Researcher: The surface in question is a patch of helices and loops on a thioredoxin-dependent peroxiredoxin from Variovorax, and the binder meant to cover it is a 67-residue minibinder.

Target sequence: MTSSAPLFESNDIADAVFAATGVPARAKRVGDLAPDVTLPDAYGRPVRLSDAWHRGPLVLVFYRGGWCGYCNLQLRAWQRQADDLARLGATLLAISPQTPGNSMDTAADNQLAFTVLSDSGLDAANGFDLAFTLPPDLVDFYGTVGTDIPVLNGNGLWVLPVPATYVIDEEGRIRFAHIEEDIRRRAEPLEVLGVIAQMVRDRGVAAVADQGREAGGRL

Starting design: MTKMEAFERFYELLAESGSDDELRRRAVPVFRQYKRDNPDMGRKLQKRADMKGEESDADLLFPFEIL

A model of the two together, with the target as the first chain:
């Protein structure tokens, strides 16, 4: 029964949790209108999602917090694509339940230039139907490894978004959605950039030429 | 070896490995090296494995936060 044995116990715990949440079935998906929420950035300044998507294609990356190894690797991978995003006129906003201060630490630790947003009240996670409460066995495992998520995120909750990547067009419509169903797979930035490039081509040559944003984009 | 370095190596192996058996064979040495370099964490993970009995193996526990 080698195929039924856990590959790595902690991964199998996470996979069972994701399956039991129902999030993959209920999360916002391609074709849906994105919820319009306002969240503070790392400096506490309000950022309205609709203001961002009206300026060009918007990539939203939901992550769990700066303590999450997979999340840090994903964010660094996106940072390596910053020039290509700018060339396409696209904006990336990374969202987690962390406070603005903890979000700033995450951005600094990963040398991120794109804006990180604080969703400590879970307005965005709930709006996209991504939020779940951690079950007791997962809470116990985090206790074993010393990861006190309510403290590390600063919102006092054992609630996380299932990690997800969305691309939202200028009308607020979701054109790409990847919701984590297998802990070992994340949306690859190059795949997402391909989606954005196709969106820009579909809107016209002049629009493509104008999607190159000025240097010094947002933080 | 730091936690992030071990995780980065594991993620490379995940992308490179063609089967779960290959990934396991290549990743366990990375986890063992991390636990040798970080003995407090190694002891905690071994204790969890011991408490769980046959359903757990300390060499199969990630020393990292799960997703």
């Amino acid at each position: 029964m080698t195929s039924s044995a856990p590959l790595f116990e902690s991964n199998d715990i996470a996979d069972a949790v994701f399956a039991a949440t129902g999030v993959p079935a209920r999360a916002k998906r391609v074709g849906d209108l994105a919820p319009d929420v306002t969240l503070p950035d790392a400096y506490g300044r309000p950022v309205r999602l609709s203001d961002a998507w009206h300026r060009g294609p918007l990539v939203l990356v939901f992550y769990r917090g700066g303590w999450c190894g997979y999340c840090n690797l994903q964010l660094r991978a996106w940072q390596r694509q910053a020039d290509d995003l700018a060339r396409l006129g696209a904006t990336l906003l990374a969202i987690s339940p962390q406070t603005p201060g903890n979000s700033m630490d995450t951005a600094a630790d990963n040398q991120l230039a794109f804006t990180v947003l604080s969703d400590s009240g879970l307005d965005a996670a709930n709006g996209f139907d991504l939020a779940f409460t951690l079950p007791p066995d997962l809470v116990d495992f985090y206790g074993t490894v010393g990861t006190d998520i309510p403290v590390l995120n600063g919102n006092g909750l054992w609630v996380l978004p299932v990690p997800a990547t969305y691309v939202i067009d200028e009308e607020g419509r979701i054109r790409f959605a990847h919701i984590e169903e297998d802990i070992r797979r994340r949306a690859e930035p190059l795949e997402v950039l391909g989606v954005i490039a196709q969106m820009v081509r579909d809107r016209g040559v002049a629009a493509v030429a104008d999607q190159g944003r000025e240097a010094g984009g947002r933080l | 070896m730091t936690k992030m370095e071990a995780f980065e190596r594991f993620y490379e192996l995940l992308a490179e490995s063609g089967s779960d058996d290959e990934l396991r064979r290549r990743a366990v040495p990375v986890f063992r090296q991390y636990k040798r370099d970080n003995p407090d964490m190694g002891r905690k993970l071994q204790k969890r494995a011991d408490m769980k009995g046959e359903e757990s193996d300390a060499d199969l526990l990630f020393p990292f936060e799960i997703l």

How does the binder mutation F62N fare?

Modeller: Every structure and change in binding here comes from computation, not measurement. With F62N, predicted affinity falls. It trades an aromatic ring in helix 4 for a small amide, but neither version settles reliably on the target, so contacts cannot explain the loss. The start remains the working design.

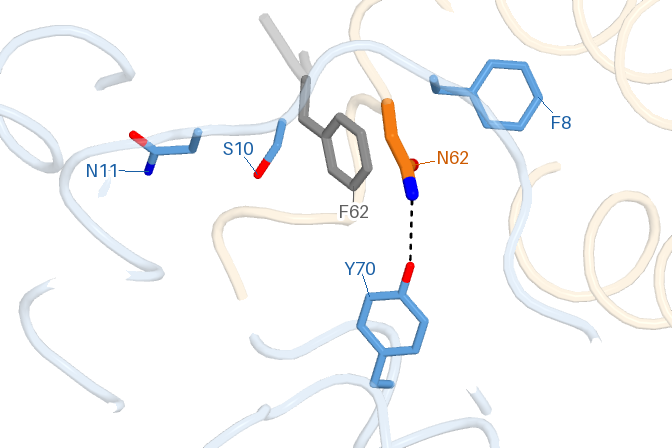
F62N near target F8, S10, N11 and Y70, with the old side chain gray, the new one orange and target residues blue. Throughout, dashed lines are the polar contacts of just the one model drawn; some don't hold up in repeat predictions, and the text doesn't count them.

Researcher: And its neighbour, L61G?

Modeller: This mutant is predicted to bind more weakly and is dropped. Glycine may loosen helix 4, though there is again no dependable placement to inspect.

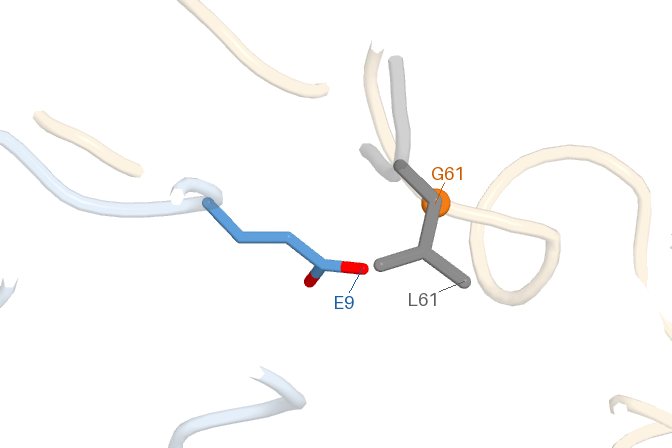
L61G, with target E9.

Researcher: What about P63F+I66H?

Modeller: Predicted affinity rises sharply, and this becomes the working design. The binder now takes a defined position, with its H66 making a backbone hydrogen bond to target Y142, while its F63 has no consistent partner yet. Removing proline may let helix 4 form properly, but the two mutations cannot be credited separately.

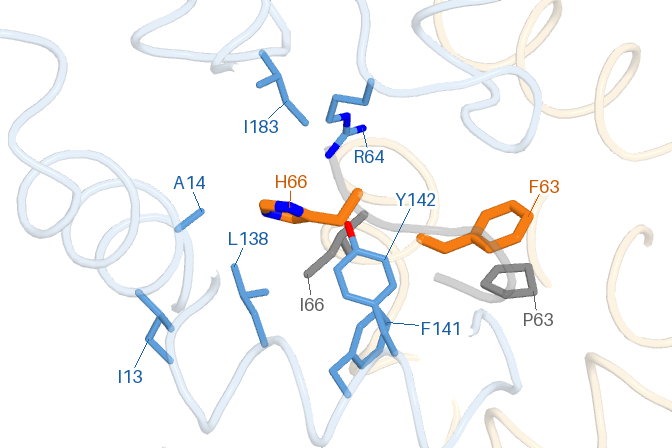
P63F+I66H among target I13, R64, L138, F141 and Y142.

Researcher: What does D21E+E54I+F62K add?

Modeller: The modelled interaction gets stronger, so all three are kept. Binder positions 21, in helix 2, and 54, in a loop, make no lasting contact before or after. Binder F62 lies against target I13, L138 and F141, whereas K62 only grazes I13. The binder shifts, bringing its F63 onto target F141, its K47 onto target T144 and its R24 near target R184, while giving up contacts with target F8, Y70 and R76. The new seating may explain the gain, but no single mutation is isolated.

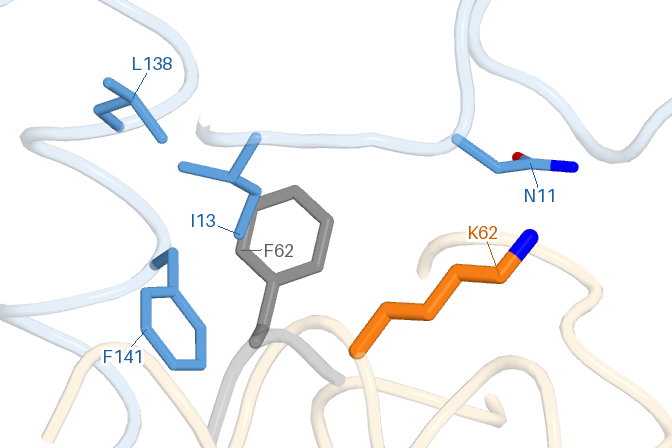
F62K beside target N11, I13, L138 and F141.

Researcher: How does L23D compare with that?

Modeller: It is predicted to be very harmful and is discarded. Binder L23, in helix 2, rests against target R184. Aspartate might seem a natural partner for arginine, yet the complex loses its defined arrangement, suggesting that leucine's nonpolar bulk supports the contact or the binder's fold.

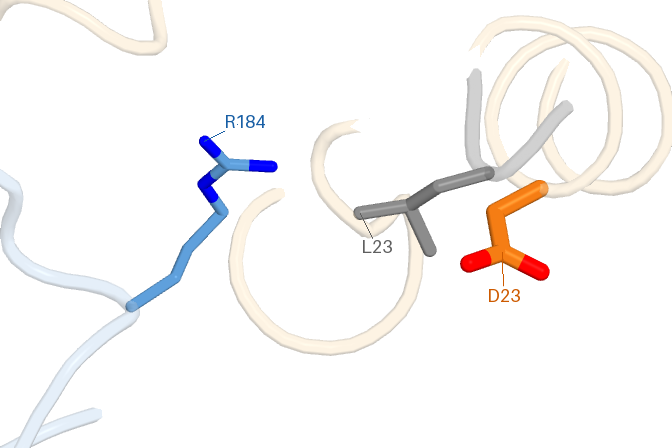
L23D, with target R184.

Researcher: And R24Q+E65L?

Modeller: Predicted affinity falls steeply, and neither is kept. Glutamine removes a positive charge near target R184, but leucine cannot make the hydrogen bond from binder E65, in helix 4, to target Y70. The mutant has no reliable placement, and either change could be responsible.

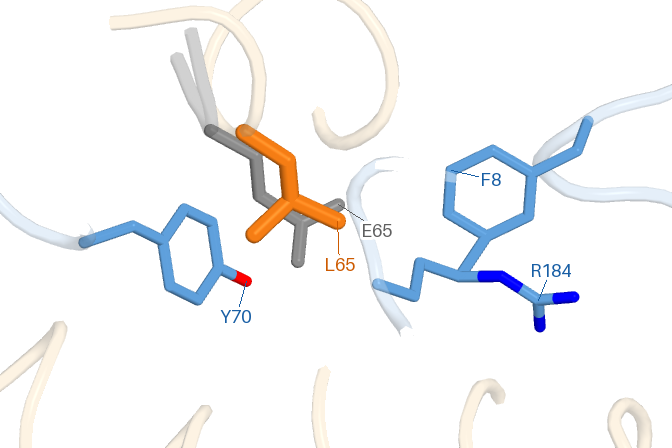
E65L near target F8, Y70 and R184.

Researcher: What happens with E65I alone?

Modeller: The modelled interaction gets much weaker, so glutamate stays. Binder E65 lies against target Y70 and R184 and hydrogen bonds to the former. Isoleucine keeps R184 but exchanges Y70 for target F8, as the binder slides toward target P6 and L7. The glutamate probably helps hold helix 4 in register.

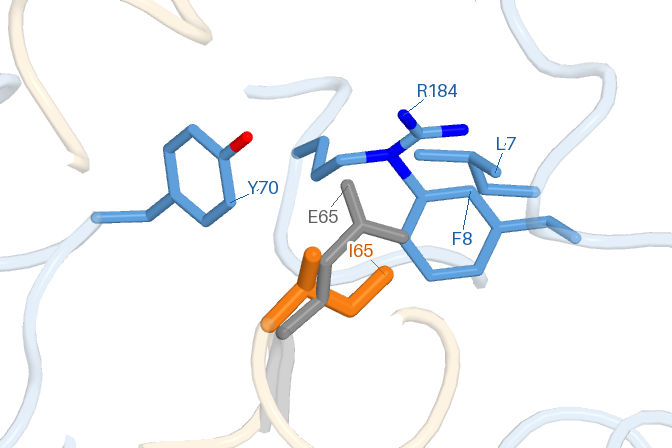
E65I, with target L7, F8, Y70 and R184.

Researcher: What of the charge reversal K52E?

Modeller: That mutant is predicted to bind far more weakly and is set aside. Binder K52, in helix 3, only brushes target D137, and glutamate finds no steady partner. Elsewhere, binder E65 gains a salt bridge to target R184 but loses its hydrogen bond to target Y70, and binder K47 leaves target T144. Repulsion from target D137 and D140 is a plausible cause.

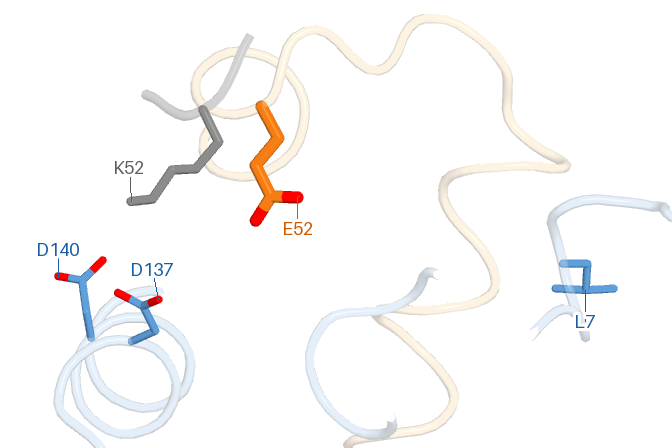
K52E, with target L7, D137 and D140.

Researcher: And M41L+L67W?

Modeller: The pair is predicted to be very harmful and is dropped. Binder M41, in helix 3, touches target V145. The binder's terminal L67 nestles against target F141, Y142 and V145, with a hydrogen bond between its backbone and that of target G69. The mutant no longer docks convincingly. Tryptophan may be too large there, although M41L could contribute.

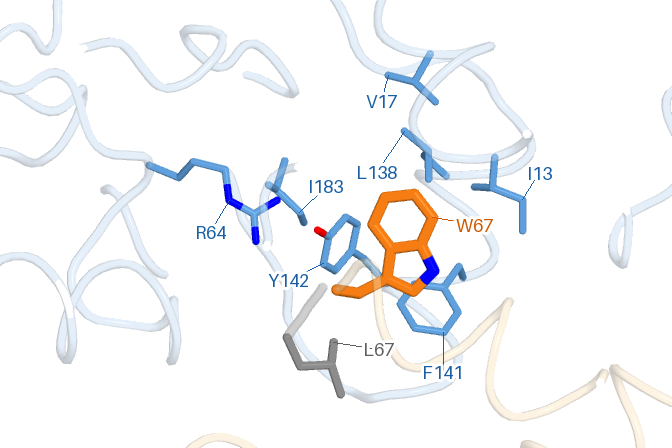
L67W among target I13, V17, L138, F141 and Y142.

Researcher: Does K44R matter?

Modeller: It is predicted to be harmless but brings no gain, so lysine stays. Either side chain reaches from helix 3 to target V145, presumably through the hydrocarbon stretch they share.

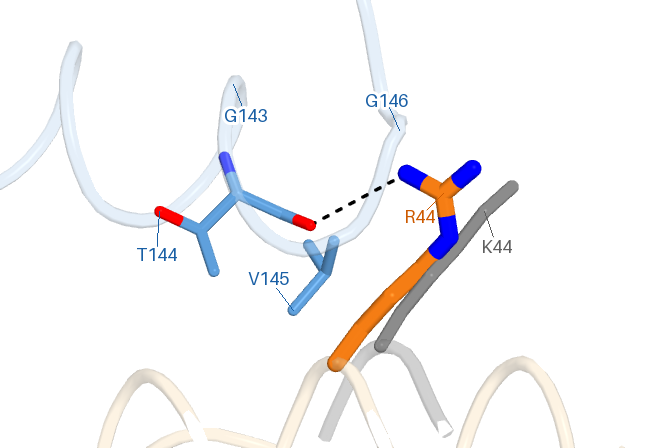
K44R beside target G143, T144, V145 and G146.

Researcher: What about R24Y?

Modeller: Predicted affinity rises, and the mutation joins the working design. Binder R24, in helix 2, holds a positive charge close to target R184, whereas tyrosine hydrogen bonds to that arginine. Turning a repulsion into an attraction probably accounts for the gain.

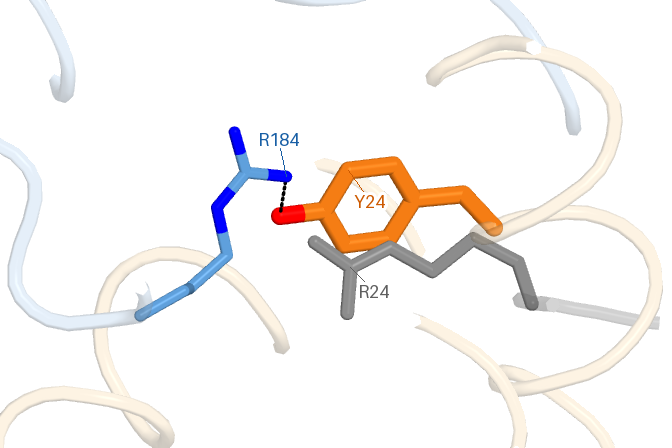
R24Y, with target R184.

Researcher: How does F7H fare in helix 1?

Modeller: The modelled interaction gets weaker, so phenylalanine remains. Both rings sit against target G69 and Y70, but binder Y11 loses its hydrogen bond to target E188, even as binder E8 reaches target L73. The smaller, more polar histidine may cover this patch less well.

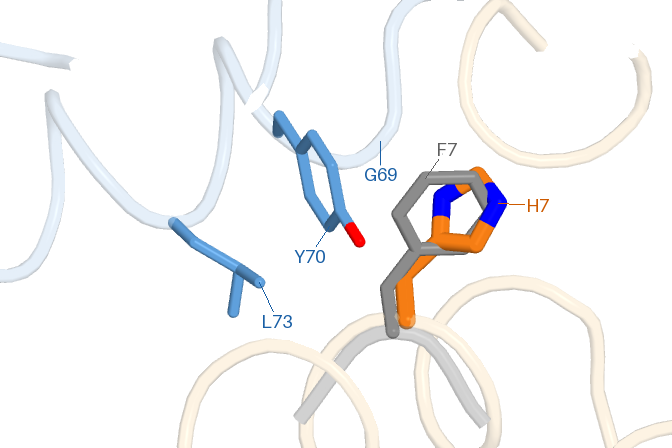
F7H near target G69, Y70 and L73.

Researcher: And L45I+K52Q?

Modeller: Predicted affinity falls a long way, and both are rejected. In helix 3, position 45 loses contact with target F141, and position 52 exchanges its salt bridge to target D137 for a contact with target P6. The bridges from binder R48 to target D137 and binder K62 to target D15 also go. This fits a preference for positive charge at 52, but L45I may share the blame.

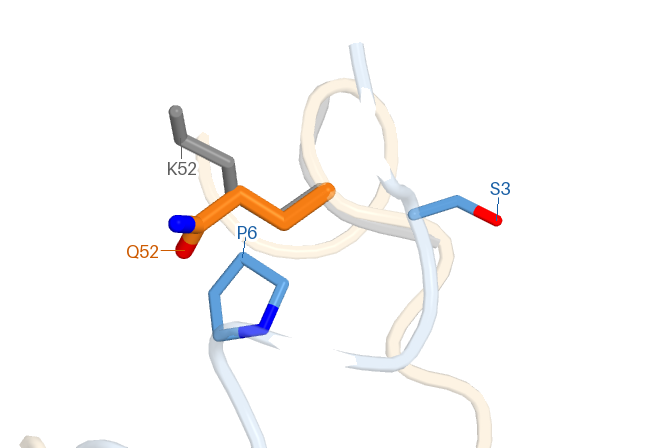
K52Q near target S3 and P6, with the old binder laid onto the new pose.

Researcher: What does M4D do?

Modeller: This mutant is predicted to bind more weakly and is not kept. Binder M4, in helix 1, spreads across target N72, L73 and R76, while aspartate only forms a salt bridge with R76. The charge pair apparently cannot repay the lost packing.

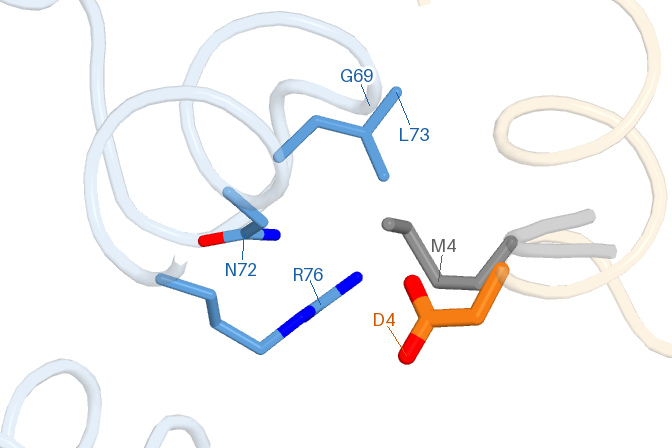
M4D, with target G69, N72, L73 and R76.

Researcher: And L14Q+H66W?

Modeller: Predicted affinity holds about level, so the working design is unchanged. Binder Q14 keeps leucine's contact with target R184 and adds a hydrogen bond to target Y70. Binder W66 retains the backbone hydrogen bonds to target R64 and Y142, and extends beyond target I183 to I13, A14, V17, F18 and L138. Binder K62 loses its salt bridge to target D15, but the contacts do not clearly explain why the extra packing yields nothing.

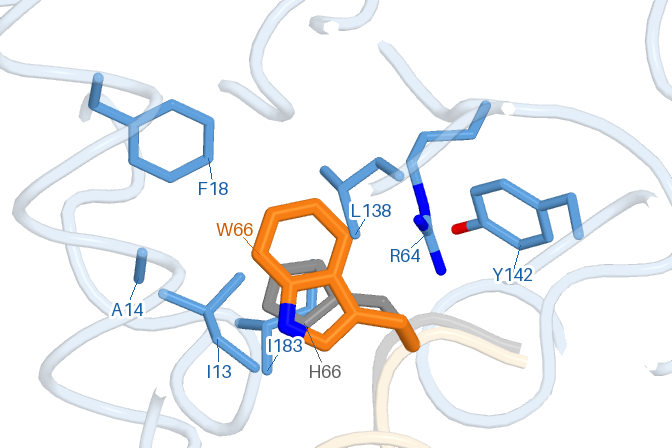
H66W among target I13, A14, F18, R64, L138, Y142 and I183.

Researcher: What about R48F?

Modeller: It is predicted to be helpful and is carried forward. Binder R48, in helix 3, forms salt bridges with target D137 and D140 and touches target F141. Phenylalanine gives up those bridges and lies against target D140, F141 and T144, while binder K52 gains contact with target D140 and binder F63 with target V17. The ring probably suits this partly nonpolar surface, with K52 still serving the acidic residues.

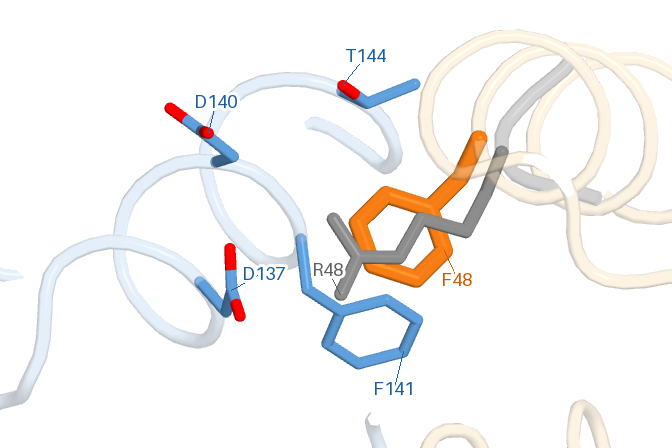
R48F beside target D137, D140, F141 and T144.

Researcher: Which design ranks highest overall?

Modeller: The one carrying D21E+R24Y+R48F+E54I+F62K+P63F+I66H. It is predicted to bind far more tightly than the start, with a confidently modelled interface.

Final design: MTKMEAFERFYELLAESGSDEELYRRAVPVFRQYKRDNPDMGRKLQKFADMKGIESDADLLKFFEHL

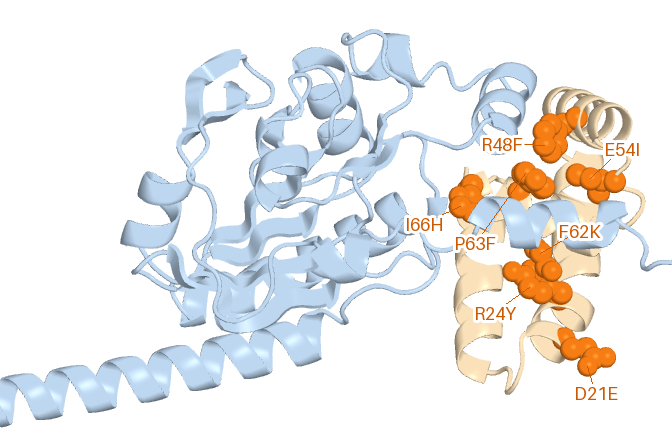
The whole final complex, with the target pale blue, the binder pale orange and side chains that differ from the start as orange spheres.

Researcher: So what does this target want from a binder?

Modeller: The predictions favor nonpolar cover for target L138, F141, Y142 and V145, supplied by binder M41, L45, F48, F63 and L67, with binder H66 making backbone hydrogen bonds to target R64 and Y142. They also favor hydrophobic side chains at binder positions 4 and 7, against the target helix running from G69 to R76.

Around that core, they favor matched polar partners: glutamate at 65 for target Y70, lysine at 52 for target D137 and D140, and a neutral hydrogen-bonding tyrosine at 24 for target R184, which also pairs with binder D20.

They disfavor acidic residues at binder positions 4, 23 and 52, positive charge at 24, and an aliphatic side chain at 65. Helix 4 is probably best kept free of glycine and proline, and tryptophan at 67 is suspect, though the evidence against proline and tryptophan comes only from paired mutations.